# Fitting a nanobody to an acidic site on a PqqD family protein

The site on this PqqD family protein from Myxococcota posed a mixed chemical problem. Acidic side chains lay among nonpolar patches on its helices, next to a strand with backbone groups available for hydrogen bonding. A binder had to cover the nonpolar surface without leaving those carboxylates buried and unpaired.

Target sequence: MSVRVSPRVYARAFGDEIVLLDFGVGEYFGLDPIGAEIWRRLEAGETLARIADSLVERYEVTREVALGDIVALVDEMRDKGLLEGPTH

Starting nanobody: QVQLVETGGGLVQAGGSLRLSCAASGNTSIIKRMGWYRQAPGKQRELVAAIRRRGITNYADSVQGRFTISRDNAKNAVYLQMNSLTPEDTAVYFCNANPSYLIWFPGYDQYWGQGTQVTVSS

All structures and binding changes described here came from calculation, and none was tested at the bench. Residues are numbered sequentially along each chain, without an antibody numbering scheme.

In the starting model, the nanobody's Arg33 in CDR1 and Arg52 in CDR2 formed salt bridges with target Asp32. The rest of CDR2 lay around target Ile34 and Asp69, while CDR3 stretched from target Glu76 to the strand at Gly30. Every swap was made in the nanobody and judged against the working design, the best one at that point.

## Arg52Ile

Arg52Ile gave a poorer predicted binder. Arg52 had paired with target Asp32 and rested against Ile34 and Asp69, whereas the variant could not be placed reliably. Isoleucine is short and donates no side-chain hydrogen bond, so it probably left Asp32 poorly served.

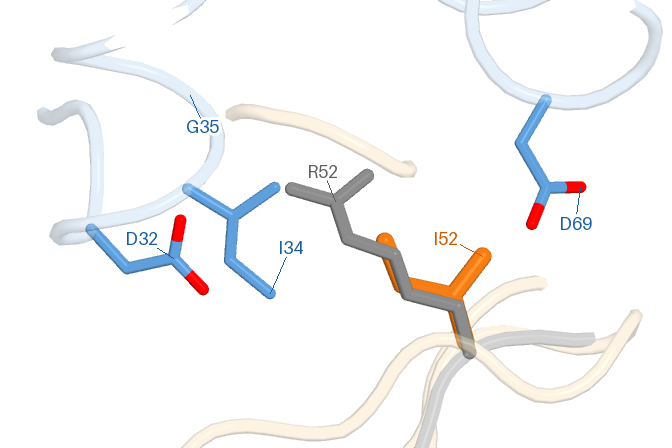
Arg52Ile near target Asp32, Ile34 and Asp69, with the old side chain gray, the new one orange and target residues blue. Here and below, any dashes link polar atoms that lie close in one sampled model; the description keeps to bonds found in a majority of the models.

## Tyr101Asn

The calculation disfavored Tyr101Asn. This CDR3 tyrosine had lain against target Ala72 and Leu73, with a backbone hydrogen bond to Glu76. No dependable complex emerged with asparagine, which may have been too small and polar to cover that helical surface.

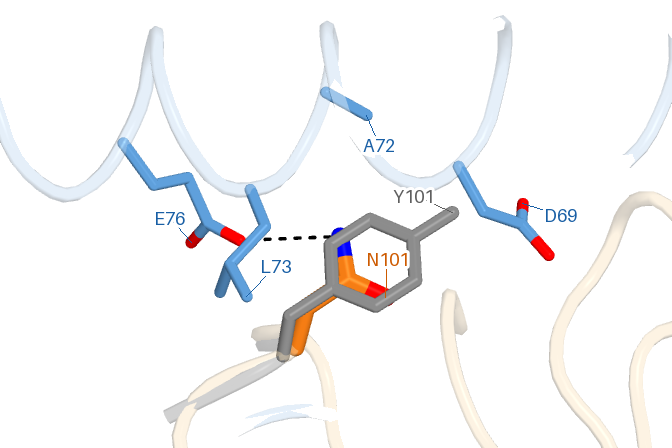
Tyr101Asn beside target Ala72, Leu73 and Glu76.

## Pro106Asn

Predicted binding was reduced by Pro106Asn. The proline had only grazed target Tyr28, yet without it the binding geometry became uncertain. So small a contact explained little, and proline may instead have helped to shape CDR3.

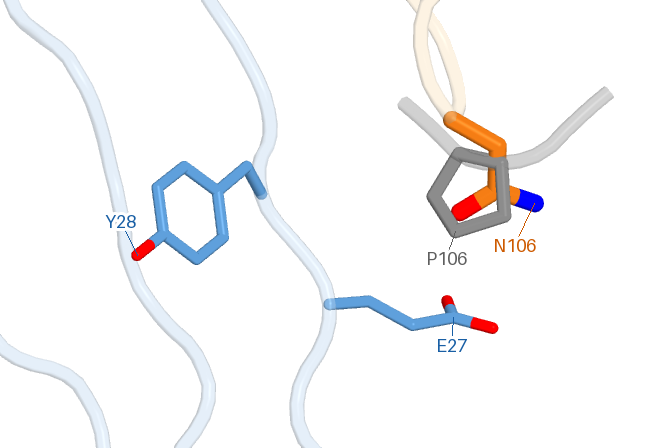
Pro106Asn near target Glu27 and Tyr28.

## Leu102Gly

Leu102Gly was computed to be unfavorable. The CDR3 leucine had nestled against target Leu31 and Glu76, and the glycine variant found no convincing placement. Removing the side chain presumably both uncovered nonpolar surface and loosened the loop.

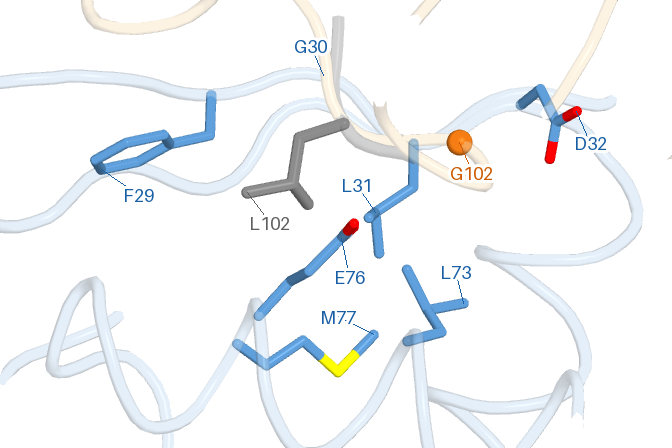
Leu102Gly among target Phe29, Leu31, Glu76 and Met77.

## Tyr101Phe

Tyr101Phe was a poorer predicted binder. Phenylalanine retained the ring that had met target Ala72 and Leu73, but the modelled complex was unreliable. That suggested a role for the hydroxyl, although the contacts did not reveal one: the tyrosine's hydrogen bond to Glu76 had involved backbone.

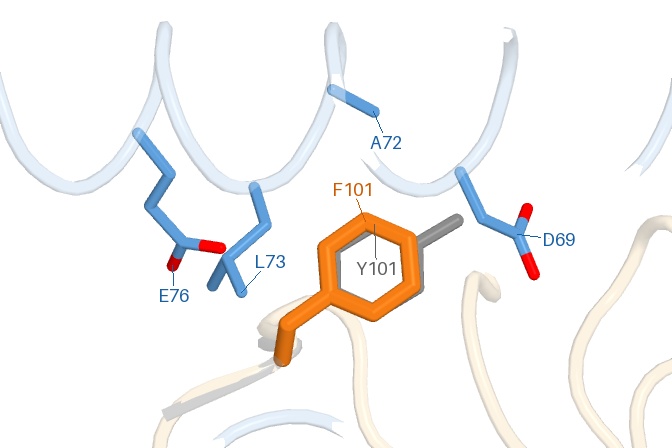
Tyr101Phe beside target Asp69, Ala72, Leu73 and Glu76.

## Arg52Asn + Arg54Ile

Together, Arg52Asn + Arg54Ile reduced predicted binding. Arg52 had bridged to target Asp32, Arg54 had lain along Gly68 and Asp69, and no trustworthy arrangement replaced them. Shortening and neutralizing both CDR2 side chains plausibly weakened the fit to this acidic area, but their effects could not be separated.

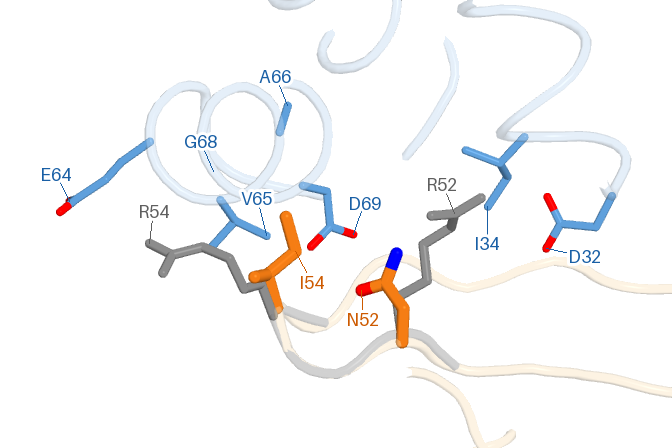
Arg52Asn + Arg54Ile laid onto the earlier design's pose, near target Asp32, Ile34, Gly68 and Asp69.

## Gly55Ala + Ile103Val

Gly55Ala + Ile103Val was disfavored by the calculation. Gly55 in CDR2 had brushed target Val65, while Ile103 in CDR3 had touched Gly30 and Leu31 and bonded backbone to backbone with Gly30. The variant's position was unresolved. Alanine may have strained the turn, or valine may have covered too little of the strand.

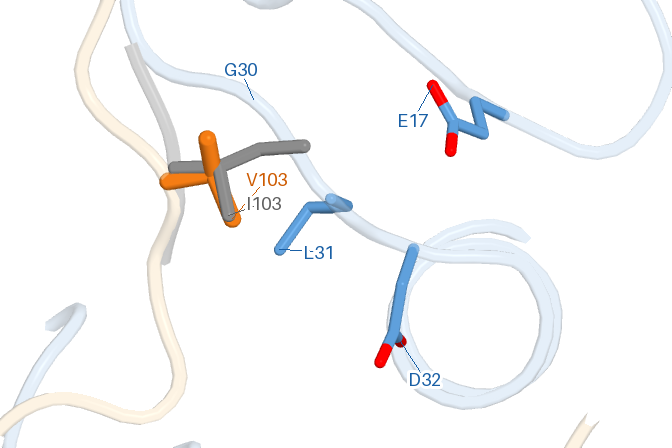
Ile103Val beside target Gly30, Leu31 and Asp32.

## Ile56Met + Trp104Asp

Ile56Met + Trp104Asp was a better predicted binder and became the working design. In CDR2, Ile56 had contacted target Ile34, Tyr59, Val61 and Asp69. Methionine kept these and also reached Leu55 and Ala66, as a longer, flexible chain might in a nonpolar recess. In CDR3, Trp104 had only skimmed the target strand from Tyr28 to Gly30, and aspartate retained a faint contact with Tyr28.

Elsewhere, the nanobody's Lys32 and Arg54 gained salt bridges to target Glu76 and Asp69, respectively, and its Leu102 reached Met77. Methionine offered the more visible explanation, but neither swap was tested alone.

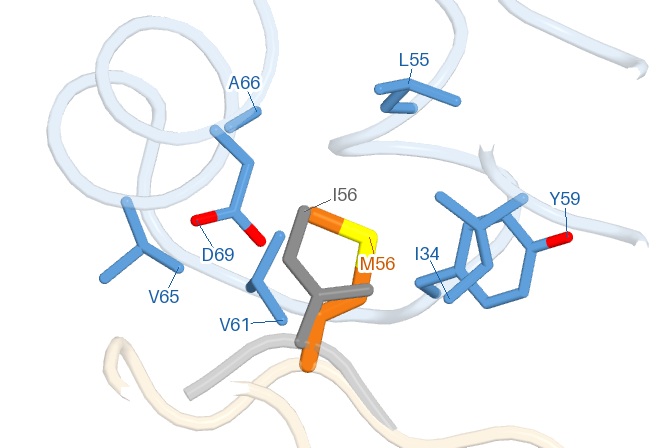
Ile56Met among target Ile34, Leu55, Tyr59, Val61 and Ala66.

## Met56Tyr

Met56Tyr sharply reduced predicted binding. Methionine had fitted among target Ile34, Leu55, Tyr59, Val61 and Ala66, but the tyrosine variant had no credible docking position. A rigid ring with a polar tip was probably ill suited to a recess that had accepted aliphatic chains.

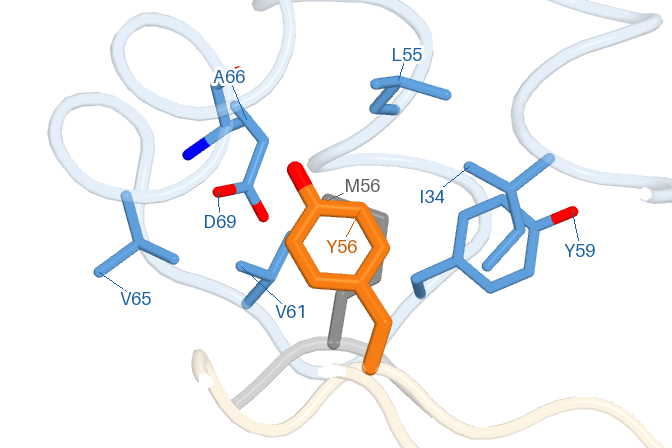
Met56Tyr among target Ile34, Leu55, Tyr59 and Val61.

## Arg52Lys

Arg52Lys was a far poorer predicted binder. Arginine had paired with target Asp32 and leaned on Ile34, while lysine yielded no reliable complex. Positive charge alone was evidently insufficient. The reach and flat, hydrogen-bonding head of arginine may have mattered more.

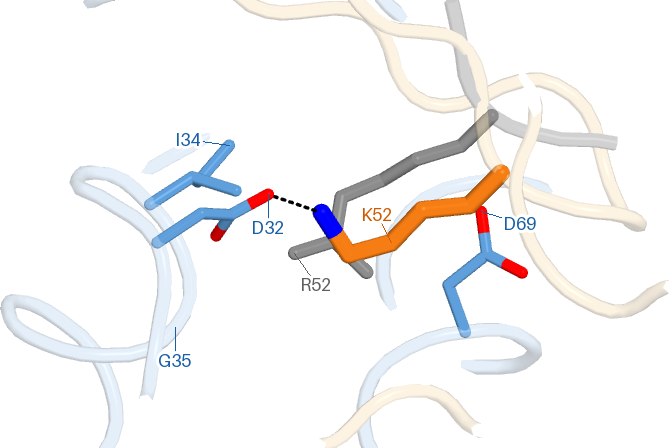
Arg52Lys near target Asp32, Ile34 and Asp69.

## Arg33Met + Arg52Tyr

Predicted binding was essentially unchanged by Arg33Met + Arg52Tyr, and the working design stayed as it was. Both arginines had formed salt bridges with target Asp32. Met33 made only glancing contact there, but Tyr52 hydrogen-bonded to Asp32 and the Gly35 backbone and lay against Ile34 and Asp69.

Nanobody residues 54 to 56 gained backbone hydrogen bonds to target Asp69, while the salt bridges from Lys32 and Arg54 disappeared. Neutral hydrogen bonds and ring packing apparently compensated for the lost ion pairs, at least in this combination.

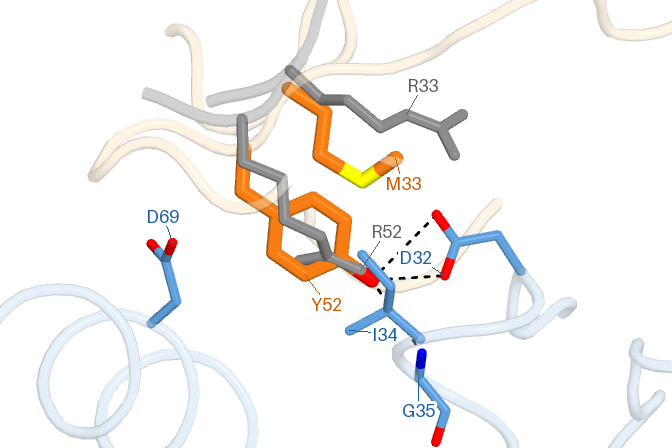
Arg33Met + Arg52Tyr around target Asp32, Ile34, Gly35 and Asp69.

## Tyr101Trp + Phe105Ser

Tyr101Trp + Phe105Ser was computed to be unfavorable. Tryptophan kept the tyrosine's contacts with target Ala72 and Glu76 and extended to Ile34, Gly35, Ile38, Asp69 and Leu73. However, Phe105 in CDR3 had covered target Val19, Tyr28 and Phe29, and serine scarcely reached Tyr28.

The nanobody also lost Arg54's salt bridge to target Asp69 and Met56's contact with Tyr59. Either the missing phenyl ring or a shift forced by the bulky indole could have outweighed the added packing.

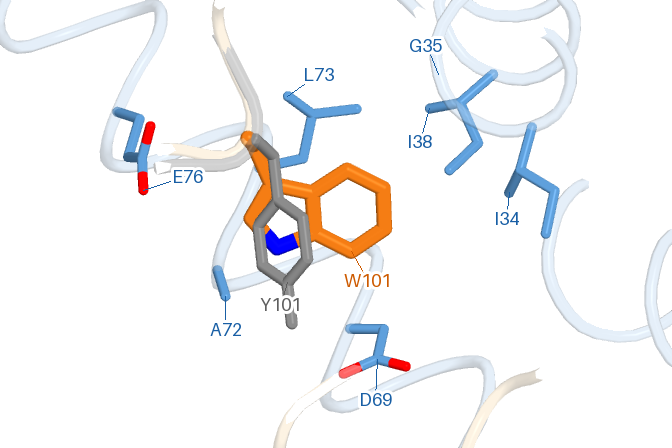
Tyr101Trp among target Ile34, Ile38, Ala72, Leu73 and Glu76.

## Leu102Tyr

The calculation strongly disfavored Leu102Tyr. By this stage, leucine occupied a pocket lined by target Phe29, Leu31, Leu73, Glu76, Met77, Lys80 and Leu82. Tyrosine sat elsewhere, against Ile34, Gly35, Ile38 and Leu73, hydrogen-bonding to Asp69 and the Asp32 backbone.

CDR3 shifted with it: nanobody Asp104 now bonded to the target's Gly30 backbone, and Phe105 met Lys80. The salt bridge from nanobody Lys32 to target Glu76 was lost. The ring seemed not to fit the leucine pocket, and the new contacts did not make up for leaving it.

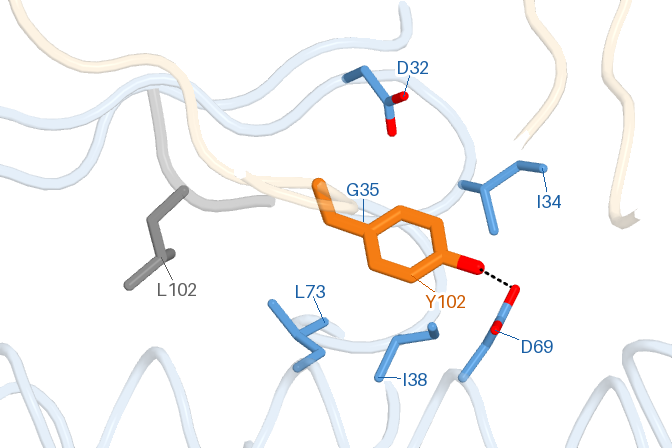
Leu102Tyr with the old binder laid onto the new pose, near target Asp32, Ile34, Ile38, Asp69 and Leu73.

## Arg54Phe + Tyr101Arg

Arg54Phe + Tyr101Arg produced a much poorer predicted binder. Arg54 had bridged to target Asp69 and lain along Val65 and Gly68, while Tyr101 had covered Ala72 and Glu76. The variant could not be positioned with confidence. Charge and ring were apparently not interchangeable between these sites, though either swap might have caused the loss.

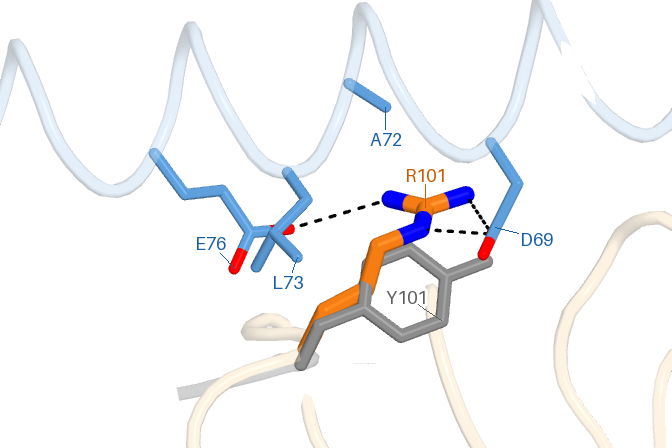
Tyr101Arg beside target Asp69, Ala72, Leu73 and Glu76.

## Asp109Asn

Asp109Asn improved predicted binding and was carried forward. Neither residue at this CDR3 position made a persistent contact with the target, so contacts did not explain the gain. Removing a negative charge may have eased repulsion from the acidic site, or altered the loop's preferred shape.

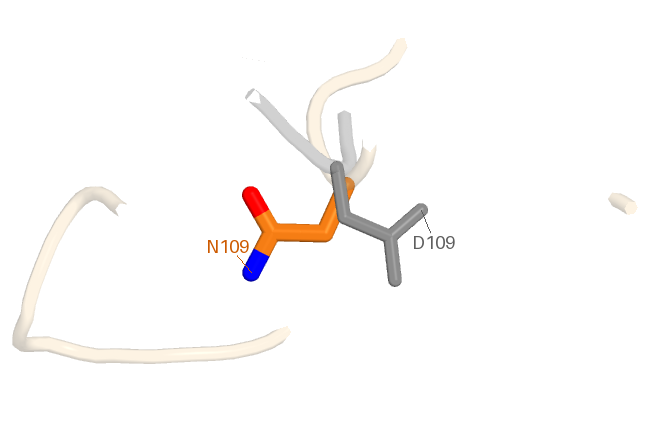
Asp109Asn, with no target residue close enough to be drawn.

## Asp104Thr

Asp104Thr was computed to be highly unfavorable. Aspartate had lightly touched target Tyr28 and Phe29, whereas threonine sat more firmly against Phe29. Nanobody Tyr101 gained contact with target Leu73, and Met56 lost Tyr59. These modest changes did not account for so large a drop, but the result showed that removing negative charge was not always favored.

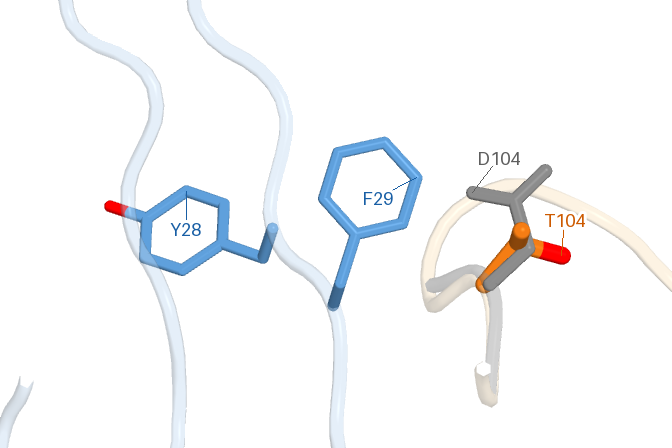
Asp104Thr beside target Tyr28 and Phe29.

## Arg52Pro

Predicted binding fell steeply with Arg52Pro. Arginine's salt bridge to target Asp32 and its contact with Ile34 gave way to an uncertain complex. Proline could neither reach nor donate a hydrogen bond to the carboxylate, and it may also have distorted CDR2.

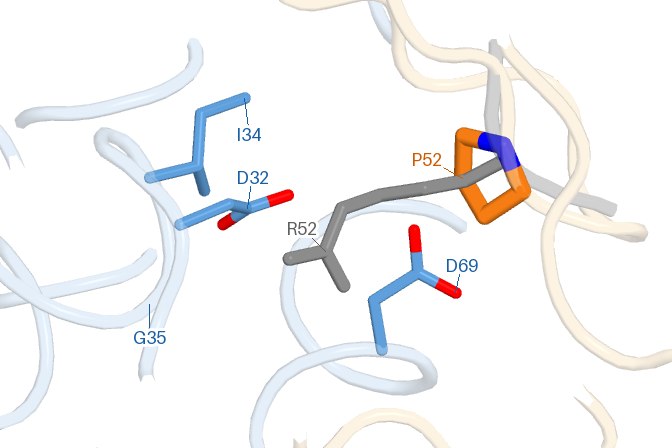
Arg52Pro near target Asp32, Ile34 and Gly35.

## Arg52Lys with Asn109 present

Arg52Lys, now in the working design containing Asn109, was again strongly disfavored by the calculation. No dependable arrangement replaced arginine's contacts with target Asp32 and Ile34. The repeat supported the inference that shape and hydrogen-bond geometry counted for more here than charge alone.

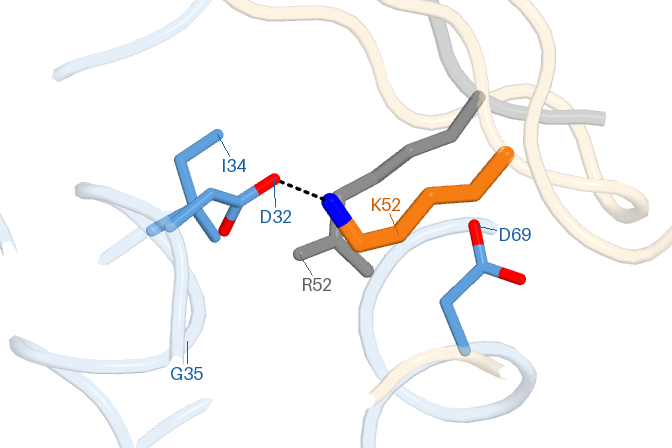
Arg52Lys beside target Asp32, Ile34, Gly35 and Asp69.

## Asn58Tyr

Asn58Tyr was favored by the calculation and was kept. At the edge of CDR2, asparagine had touched target Ile34, and tyrosine covered both Ile34 and Pro33. Nanobody Met56 also gained contact with target Val65, while Ser100 lost its hydrogen bond to Glu76. Aromatic rings stack well against proline, which probably contributed to the gain.

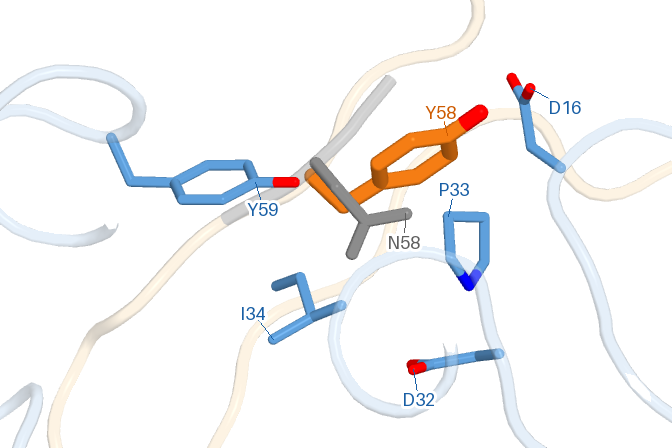
Asn58Tyr beside target Asp32, Pro33 and Ile34.

## The resulting nanobody

The best design combined Ile56Met + Asn58Tyr + Trp104Asp + Asp109Asn. It was a far better predicted binder than the starting nanobody, and its interface was modelled with confidence.

Final sequence: QVQLVETGGGLVQAGGSLRLSCAASGNTSIIKRMGWYRQAPGKQRELVAAIRRRGMTYYADSVQGRFTISRDNAKNAVYLQMNSLTPEDTAVYFCNANPSYLIDFPGYNQYWGQGTQVTVSS

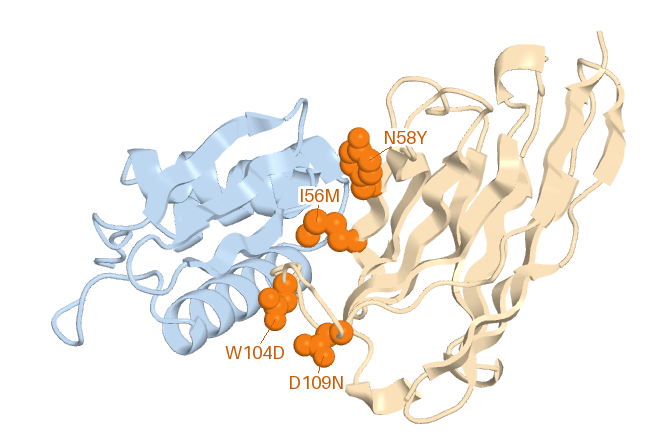
The final complex, with the target pale blue, the binder pale orange and side chains that differ from the start shown as orange spheres.

## What this target wants from a binder

The predictions favored hydrogen-bonding partners for the target's carboxylates. In the final model, nanobody Lys32 paired with target Glu76, Arg33 with Asp32, Arg54 with Asp69, and Arg52 with both aspartates. Position 52 appeared to need a long, flat hydrogen-bond donor. Arginine served, as did tyrosine alongside Met33, while isoleucine, lysine and proline were disfavored.

For the nonpolar patches, the calculations favored shapes matched to each surface. These were a flexible methionine at nanobody position 56 near target Tyr59 and Val61, tyrosine at 58 over Pro33 and Ile34, and leucine at 102 between Leu31 and Met77. Tyrosine was disfavored at both 56 and 102, as was glycine at 102. No design that replaced Tyr101, over target Ala72, matched its parent.

Along the target strand, nanobody Ile103 and Phe105 bonded backbone to backbone with Gly30 and Tyr28, though neither was varied alone. Nearby, the predictions preferred aspartate to threonine at 104, proline to asparagine at 106, and asparagine to aspartate at 109. They therefore argued against treating CDR3 positions with little target contact as free to change.